The target was a GIY-YIG domain-containing protein from Spirochaetia.

Target sequence: MNSRTSSPSSTSSVYFLYIIRTSSNTLYTGITTDLERRWKEHSRLKAGSKYLKAVRPQELVAAWLLETDETTDIPVRSLASKLESKVKSLDREQKLQLIQRPSRIKRFDECQVCRCKSIHASRRRAIEKLI

Starting binder sequence: MTVDELLELMGKAGDNMLEMRKKMLKMLYEKVFEKNGEAAKELIAIAKKLQSLYAIYLEKFENGESTDEIDDEIEKTKDEFYDLAEEEIKKINQ

Modelled complex:
């Protein structure tokens, strides 16, 4: 009986990459398996990242769904983590260009081997209303 | 249609520009409108198409219907807008 072979998060077929504009007008990049839960965590004083506890999240300015299929050997978590690092390394103007044109996420190698779909602004506005 | 109205229309179509870039983009688009009236008309037409697509999106979203097809068309149409705008801005700087 193989009751456990790996962490559920390491075998997840779906990840989100997101960018949050803060109360200090800075841009915070993160990844998660559950965008709605993560937004709620960041919005609460006791949960979320230490940075977003100090400066409040204002707007979910961009988000992408990252998804692998059964033919991809690379875990989506690994792809999401690499993409997160690359997006974090962008300067502010580069991040603003990506936020303006979310389809440009597909220029990254990680989005050549998995599906990367932007989350529409209306959906992001609905997520922001979750407490 | 003025550039201010164009930027407002893009915002209503779900493509909200960040506040800090809006002034710079307004200045650049005003030069495009001045120099190339045909491009200005095309940009306006694309923005109006985005508004119509967004209205369809909102109806589907409110009704719990799938938005996958309309999302894809909105993204494609946004890219058409910005491709044209960037090309025309490059011509101004040449």
């Amino acid at each position: 009986m193989n009751s456990r072979t790996s962490s559920p998060s390491s075998t997840s077929s779906v990840y989100f990459l997101y960018i949050i504009r803060t109360s200090s007008n800075t841009l915070y990049t993160g990844i998660t398996t559950d965008l709605e839960r993560r937004w709620k965590e960041h919005s609460r004083l006791k949960a979320g990242s230490k940075y977003l506890k100090a400066v409040r999240p204002q707007e979910l300015v961009a988000a992408w769904l990252l998804e692998t299929d059964e033919t991809t050997d690379i875990p989506v978590r690994s792809l999401a983590s690499k993409l997160e690092s690359k997006v974090k390394s962008l300067d502010r103007e580069q991040k603003l260009q990506l936020i303006q044109r979310p389809s440009r996420i597909k220029r990254f190698d990680e989005c050549q081997v998995c599906r990367c779909k932007s989350i529409h602004a209306s959906r992001r506005r609905a997520i922001e209303k979750l407490i | 249609m003025t550039v201010d109205e164009l930027l407002e229309l893009m915002g209503k179509a779900g493509d909200n520009m960040l506040e800090m870039r809006k002034k710079m983009l307004k200045m650049l688009y005003e030069k495009v409108f001045e120099k190339n009236g045909e491009a200005a008309k095309e940009l306006i037409a694309i923005a109006k198409k985005l508004q119509s697509l967004y209205a369809i999106y909102l109806e589907k979203f409110e009704n719990g219907e799938s938005t996958d097809e309309i999302d894809d068309e909105i993204e494609k149409t946004k890219d058409e807008f910005y491709d044209l705008a960037e090309e025309e801005i490059k011509k101004i700087n040449q």

All structures and outcomes here came from computational prediction and evaluation of the interface, and none was measured.

## Mutant 1: E86Q

E86Q was predicted to render the binder less potent at binding the target. In the parent, here the starting design, Glu86 on helix 4 formed salt bridges with the target's Arg101 and Arg104. The mutant could not be placed reliably on the target. Glutamine has nearly the same shape but is neutral, so the charge was probably what mattered.

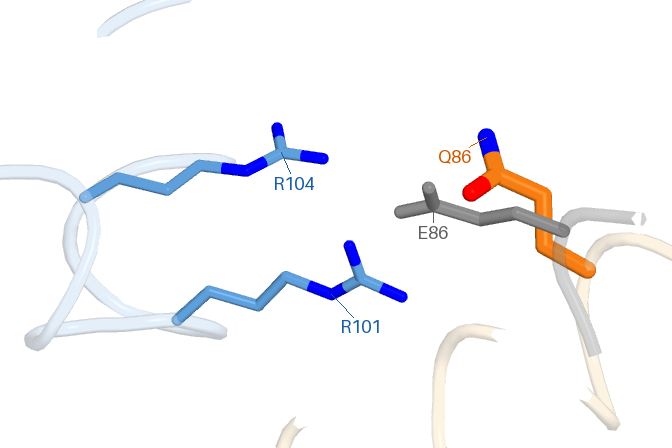
E86Q beside the target's Arg101 and Arg104, with the old side chain in gray, the new one in orange and target residues in blue. These views use one predicted model apiece and draw its polar contacts as dashes; some don't hold up in repeat predictions, and the text doesn't count them.

## Mutant 2: R21E

Per the model, R21E probably lowered affinity for the target. The binder's Arg21, on helix 2, had paired with the target's Glu93, lain against Leu96 and hydrogen-bonded to Gln100. No dependable complex emerged with glutamate, which would presumably face Glu93 with a like charge.

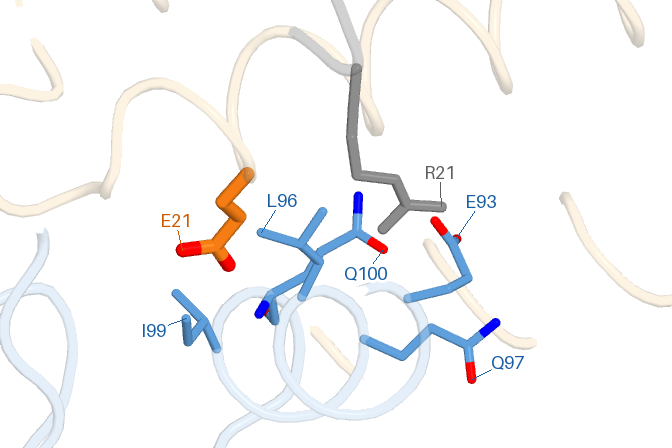
R21E overlaid on the parent's pose, near the target's Glu93, Leu96 and Gln100.

## Mutant 3: E86I

E86I probably impaired binding in the prediction. Isoleucine offers nothing to replace the salt bridges to the target's Arg101 and Arg104, and the binder's placement again became uncertain. A polar and a hydrophobic replacement had now fared alike, which pointed to a need for negative charge at position 86.

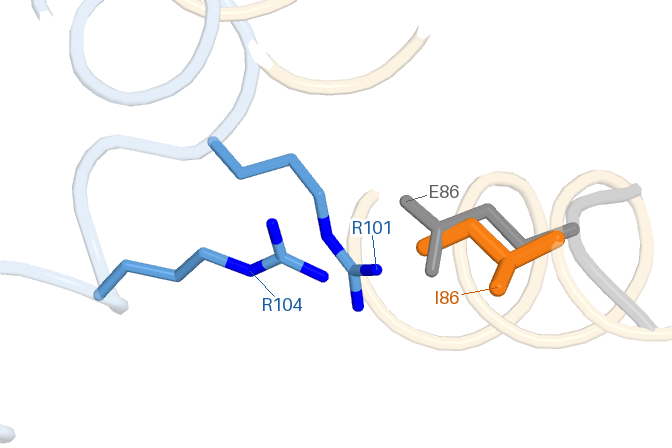
E86I overlaid on the parent's pose, near the target's Arg101 and Arg104.

## Mutant 4: L18D and R21E

In our computational screen, L18D with R21E was predicted to weaken binding. The binder's Leu18, in the loop before helix 2, had shared the target's Leu96 with binder Arg21, and the mutant had no well-defined binding mode. Aspartate is a poor partner for leucine, but R21E had already been unfavorable alone, so the cost of L18D remained unknown.

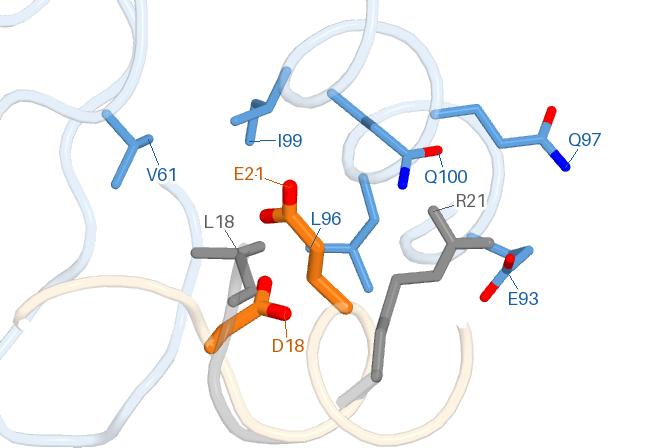
L18D and R21E overlaid on the parent's pose, near the target's Val61, Glu93, Leu96 and Gln100.

## Mutant 5: Y57F and D72E

The binder with Y57F and D72E was a weaker predicted hit than the parent. Tyr57 on helix 3 had rested against the target's His120 and Ser122, while Asp72 on helix 4 only grazed the target's Lys117. Removing a hydroxyl and adding a methylene are modest changes, yet the model could no longer position the binder with confidence. The old contacts did not reveal why.

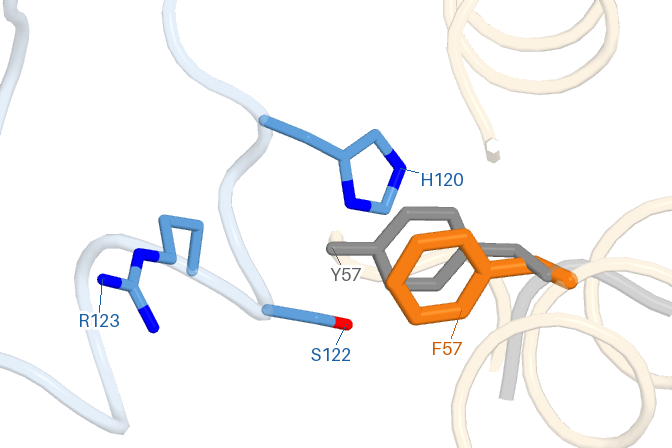
Y57F beside the target's His120, Ser122 and Arg123.

## Mutant 6: K78W

K78W rendered the binder more potent at binding the target in the prediction, and this mutant became the parent. Lys78 on helix 4 had only brushed the target's Gln100 and Pro102, and tryptophan made no consistent contact itself.

Instead, the binder shifted. Its Asn16 and Met20 came against the target's Ile99, and Asn16 hydrogen-bonded to the target's Arg124. Binder Arg21 lost its hydrogen bond to Gln100, and Tyr57 left the target's Ser122. The benefit seemed indirect, perhaps arising from this reseating or from removing a positive charge near a basic surface.

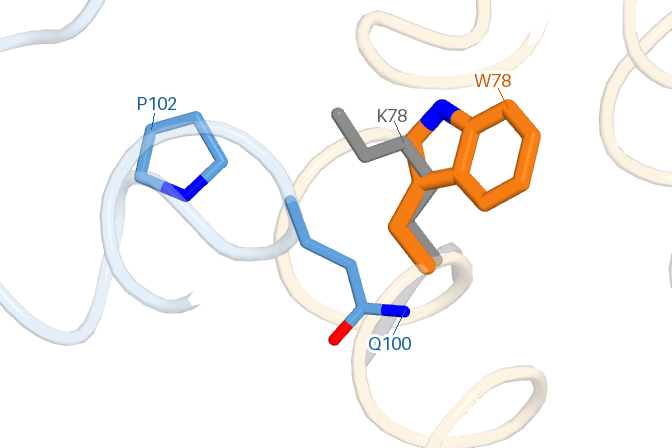
K78W beside the target's Gln100 and Pro102.

## Mutant 7: D68E and D79E

Per the model, D68E with D79E probably lowered affinity sharply. On helix 4, Asp68 had formed salt bridges with the target's Arg115 and Lys117. Asp79 had paired with the target's Arg101, hydrogen-bonded to Ser103 and made a backbone hydrogen bond with Arg101. Both charges were preserved, yet no credible complex was obtained, suggesting that side-chain length mattered at one or both positions.

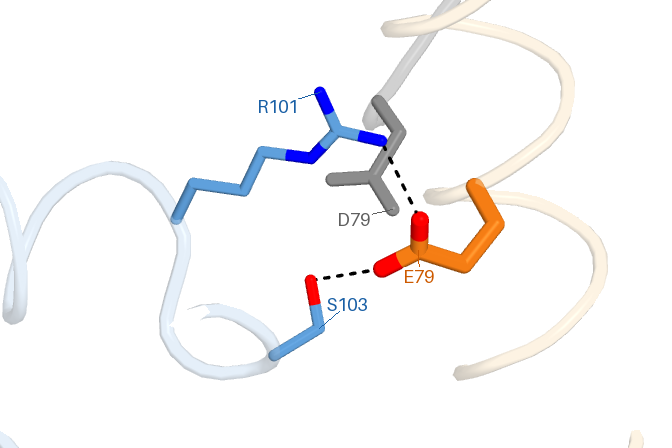
D79E beside the target's Arg101 and Ser103.

## Mutant 8: E75F

E75F probably impaired binding severely, according to the prediction. Glu75 on helix 4 had lain against the target's Ser103 and formed a salt bridge with Lys106. With phenylalanine, the binder's position was unresolved. A bulky, uncharged ring was likely a poor match for this polar site.

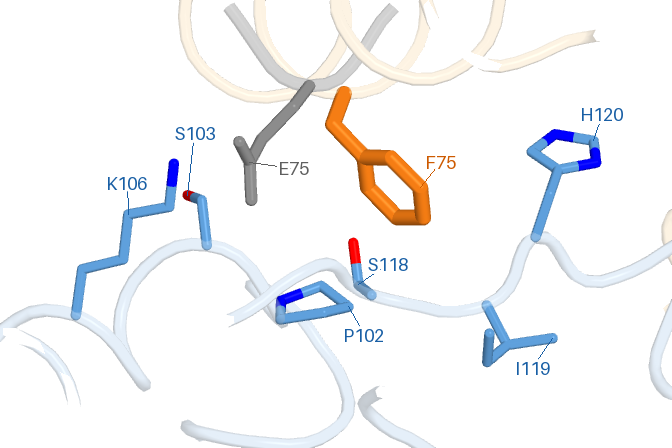
E75F among the target's Ser103, Lys106 and His120.

## Mutant 9: M17L and L28E

In our computational screen, M17L with L28E was predicted to strengthen binding, and both substitutions were carried forward. The binder's loop residue Met17 had contacted the target's Leu96, Ile99 and Gln100, whereas Leu17 made no lasting contact. Position 28, on helix 2, had no persistent target contact before or after.

Nearby, binder Leu18 settled against Leu96 and binder Arg21 regained its hydrogen bond to Gln100, while Met20 lost its contacts with the target's Arg21, Leu96 and Ile99. Local repacking or the added negative charge might have helped, but neither substitution could be credited separately.

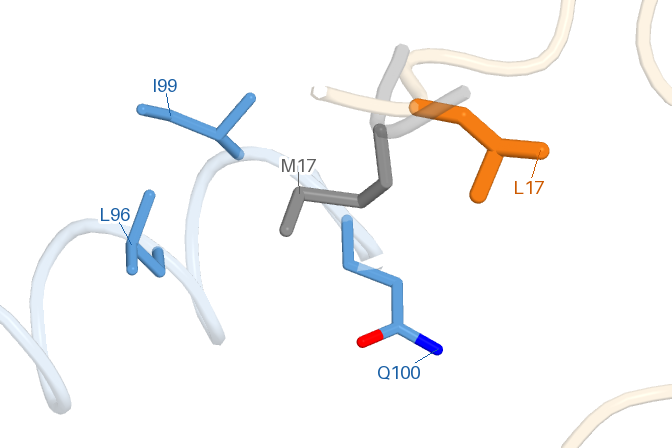
M17L beside the target's Leu96, Ile99 and Gln100.

## Mutant 10: D68E and D71E

The binder with D68E and D71E was a far weaker predicted hit than the parent. Glu68 kept the salt bridge to the target's Arg115 but lost the one to Lys117. Further along helix 4, Glu71 still paired with Lys117 but lacked the hydrogen bond Asp71 had made to the target's His120.

Binder Asp72 picked up a salt bridge to Lys117, and Asp79 lost its backbone hydrogen bond with the target's Arg101. The longer side chains apparently disturbed a closely fitted polar network.

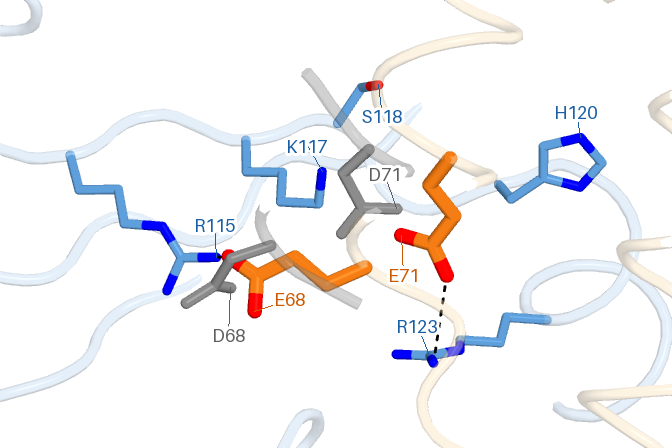
D68E and D71E beside the target's Arg115, Lys117 and His120.

## Mutant 11: R21H and D71Y

R21H with D71Y was predicted to render the binder much less potent at binding the target. Binder His21 touched the target's Leu96 and Gln100 and hydrogen-bonded to the Leu96 backbone, but lost the salt bridge to Glu93. Tyr71 lay against the target's Lys117 and hydrogen-bonded to Ser118, giving up the Lys117 salt bridge and the bond to His120.

The binder's Leu18, Ile74 and Asp79 also lost contacts. The new hydrogen bonds seemed a poor exchange for the charge pairs, although the two substitutions could not be disentangled.

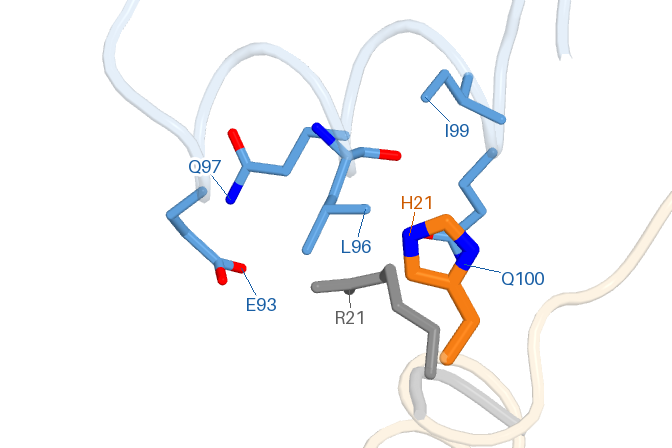
R21H beside the target's Glu93, Leu96 and Gln100.

## Mutant 12: D68E

Per the model, D68E alone probably lowered affinity substantially. Glu68 again kept its salt bridge to the target's Arg115, but lost its close packing there and its pairing with Lys117. Farther away, binder Arg21 slipped off the target's Leu96.

Aspartate's shorter reach seemed to suit pairing with both basic residues at once. D68E might therefore have accounted for both earlier double mutants containing it, leaving the effects of D79E and D71E open.

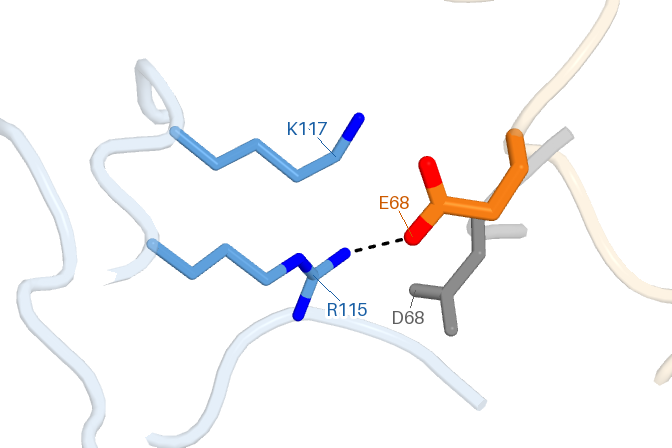
D68E beside the target's Arg115 and Lys117.

## Mutant 13: N16Y and I74S

N16Y with I74S probably impaired predicted binding by a wide margin. In the binder's loop, Tyr16 lay against the target's Glu59, abandoning the contacts Asn16 had made with Ile99 and Arg124. On helix 4, Ser74 no longer engaged the target's His120, presumably being too small to stand in for isoleucine. Binder Leu18 also left the target's Leu96. Either substitution could have driven the decline.

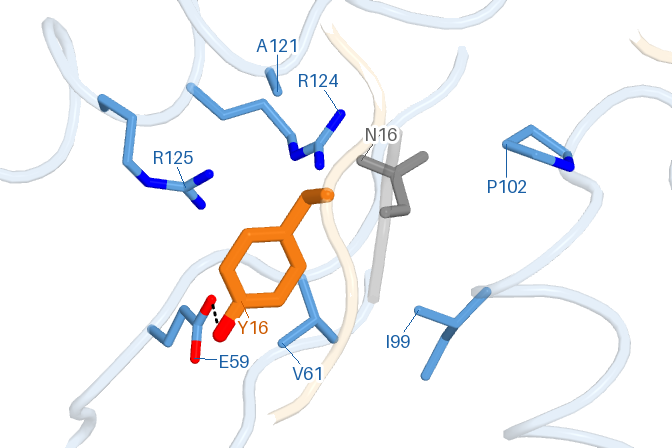
N16Y among the target's Glu59, Ile99 and Arg124.

## Mutant 14: L58N and E75Q

In our computational screen, L58N with E75Q was predicted to weaken binding greatly. Leu58 on helix 3 had only skimmed the target's Ser122, whereas Glu75 had contacted the target's Ser103 and paired with Lys106. The mutant yielded no trustworthy complex. As with E75F, losing the charge at position 75 was a plausible cause, although asparagine at 58 might also have destabilized its helix.

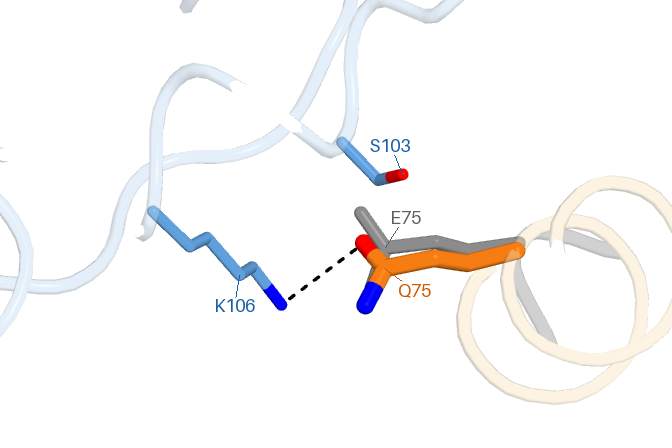
E75Q beside the target's Ser103 and Lys106.

## Mutant 15: N16V and L25I

The binder with N16V and L25I was a much weaker predicted hit than the parent. Val16 made only glancing contacts with the target's Glu59, Val61, Arg124 and Arg125, and its side chain cannot hydrogen-bond as asparagine had. On helix 2, Leu25 had sat against the target's Gln100, which Ile25 scarcely reached. Both replacements of Asn16 had lost the Ile99 contact and the Arg124 hydrogen bond, suggesting that these mattered, though neither was tested alone.

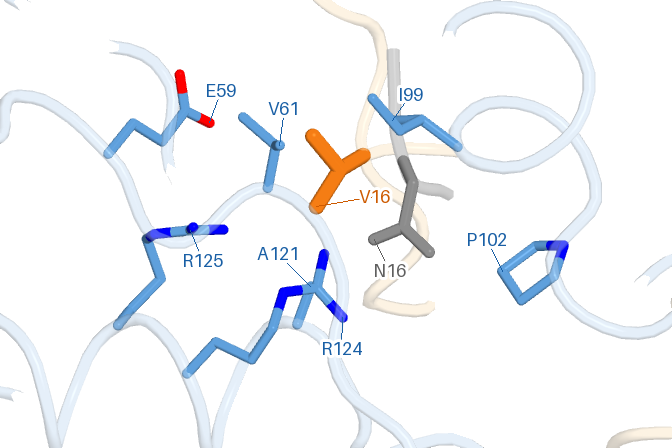
N16V among the target's Glu59, Val61, Ile99 and Arg124.

## Mutant 16: D15A

D15A was predicted to render the binder far more potent at binding the target, and it was kept. The loop residue Asp15 had made only marginal contact with the target's Gln100, and alanine made no sustained contact. Binder Asp79 gained packing against the target's Arg101, while Leu18 lost it against Leu96. These small changes did not explain so large a gain, though alanine may have let the loop settle more favorably.

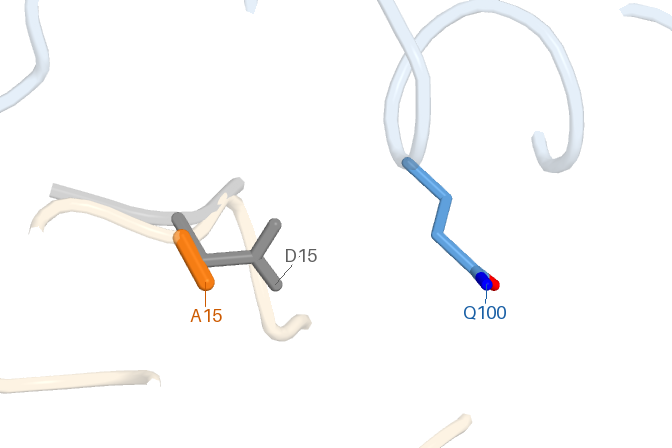
D15A beside the target's Gln100.

## What the target wanted from a binder

The best design combined D15A, M17L, L28E and K78W. It had a confidently modelled interface and was predicted to bind far better than the starting design.

Final binder sequence: MTVDELLELMGKAGANLLEMRKKMLKMEYEKVFEKNGEAAKELIAIAKKLQSLYAIYLEKFENGESTDEIDDEIEKTWDEFYDLAEEEIKKINQ

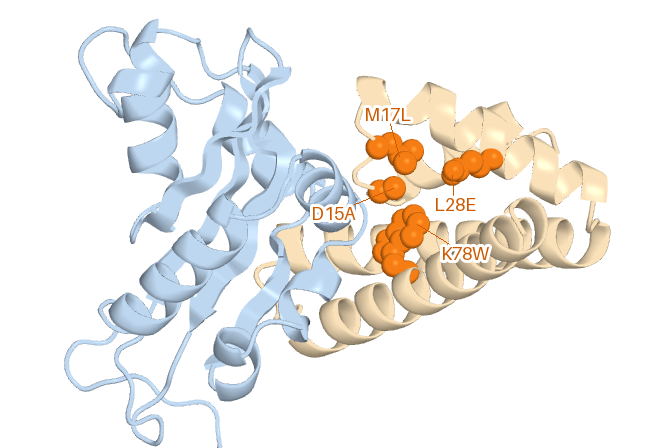
The final complex, with the target in pale blue, the binder in pale orange and side chains that differ from the start as orange spheres.

Above all, the predictions favored an acidic face on binder helix 4. Asp68 paired with the target's Arg115 and Lys117, Asp71 with Lys117, Glu75 with Lys106, Asp79 and Asp83 with Arg101, and Glu86 with Arg101 and Arg104. Single substitutions supported a short acid at 68 and glutamate at 75 and 86.

At the target's helix around Leu96, they favored arginine at binder position 21 to meet Glu93, and probably a small polar residue at 16 to reach Ile99 and Arg124. Hydrophobic and aromatic side chains completed the modelled interface. Binder Leu18 and Met20 covered the target's Val61, Leu96 and Ile99, Leu25 and Tyr82 met Gln100, Tyr54, Tyr57 and Ile74 surrounded His120, and Phe61 lay against Arg123.

The predictions disfavored neutralizing or reversing the established charge pairs, and even lengthening Asp68 by one carbon. They favored Ala15, Trp78 and the pair Leu17 and Glu28, none of which held a consistent target contact when introduced. The room for improvement therefore seemed to lie at the margins of the interface, with the central salt bridges left intact.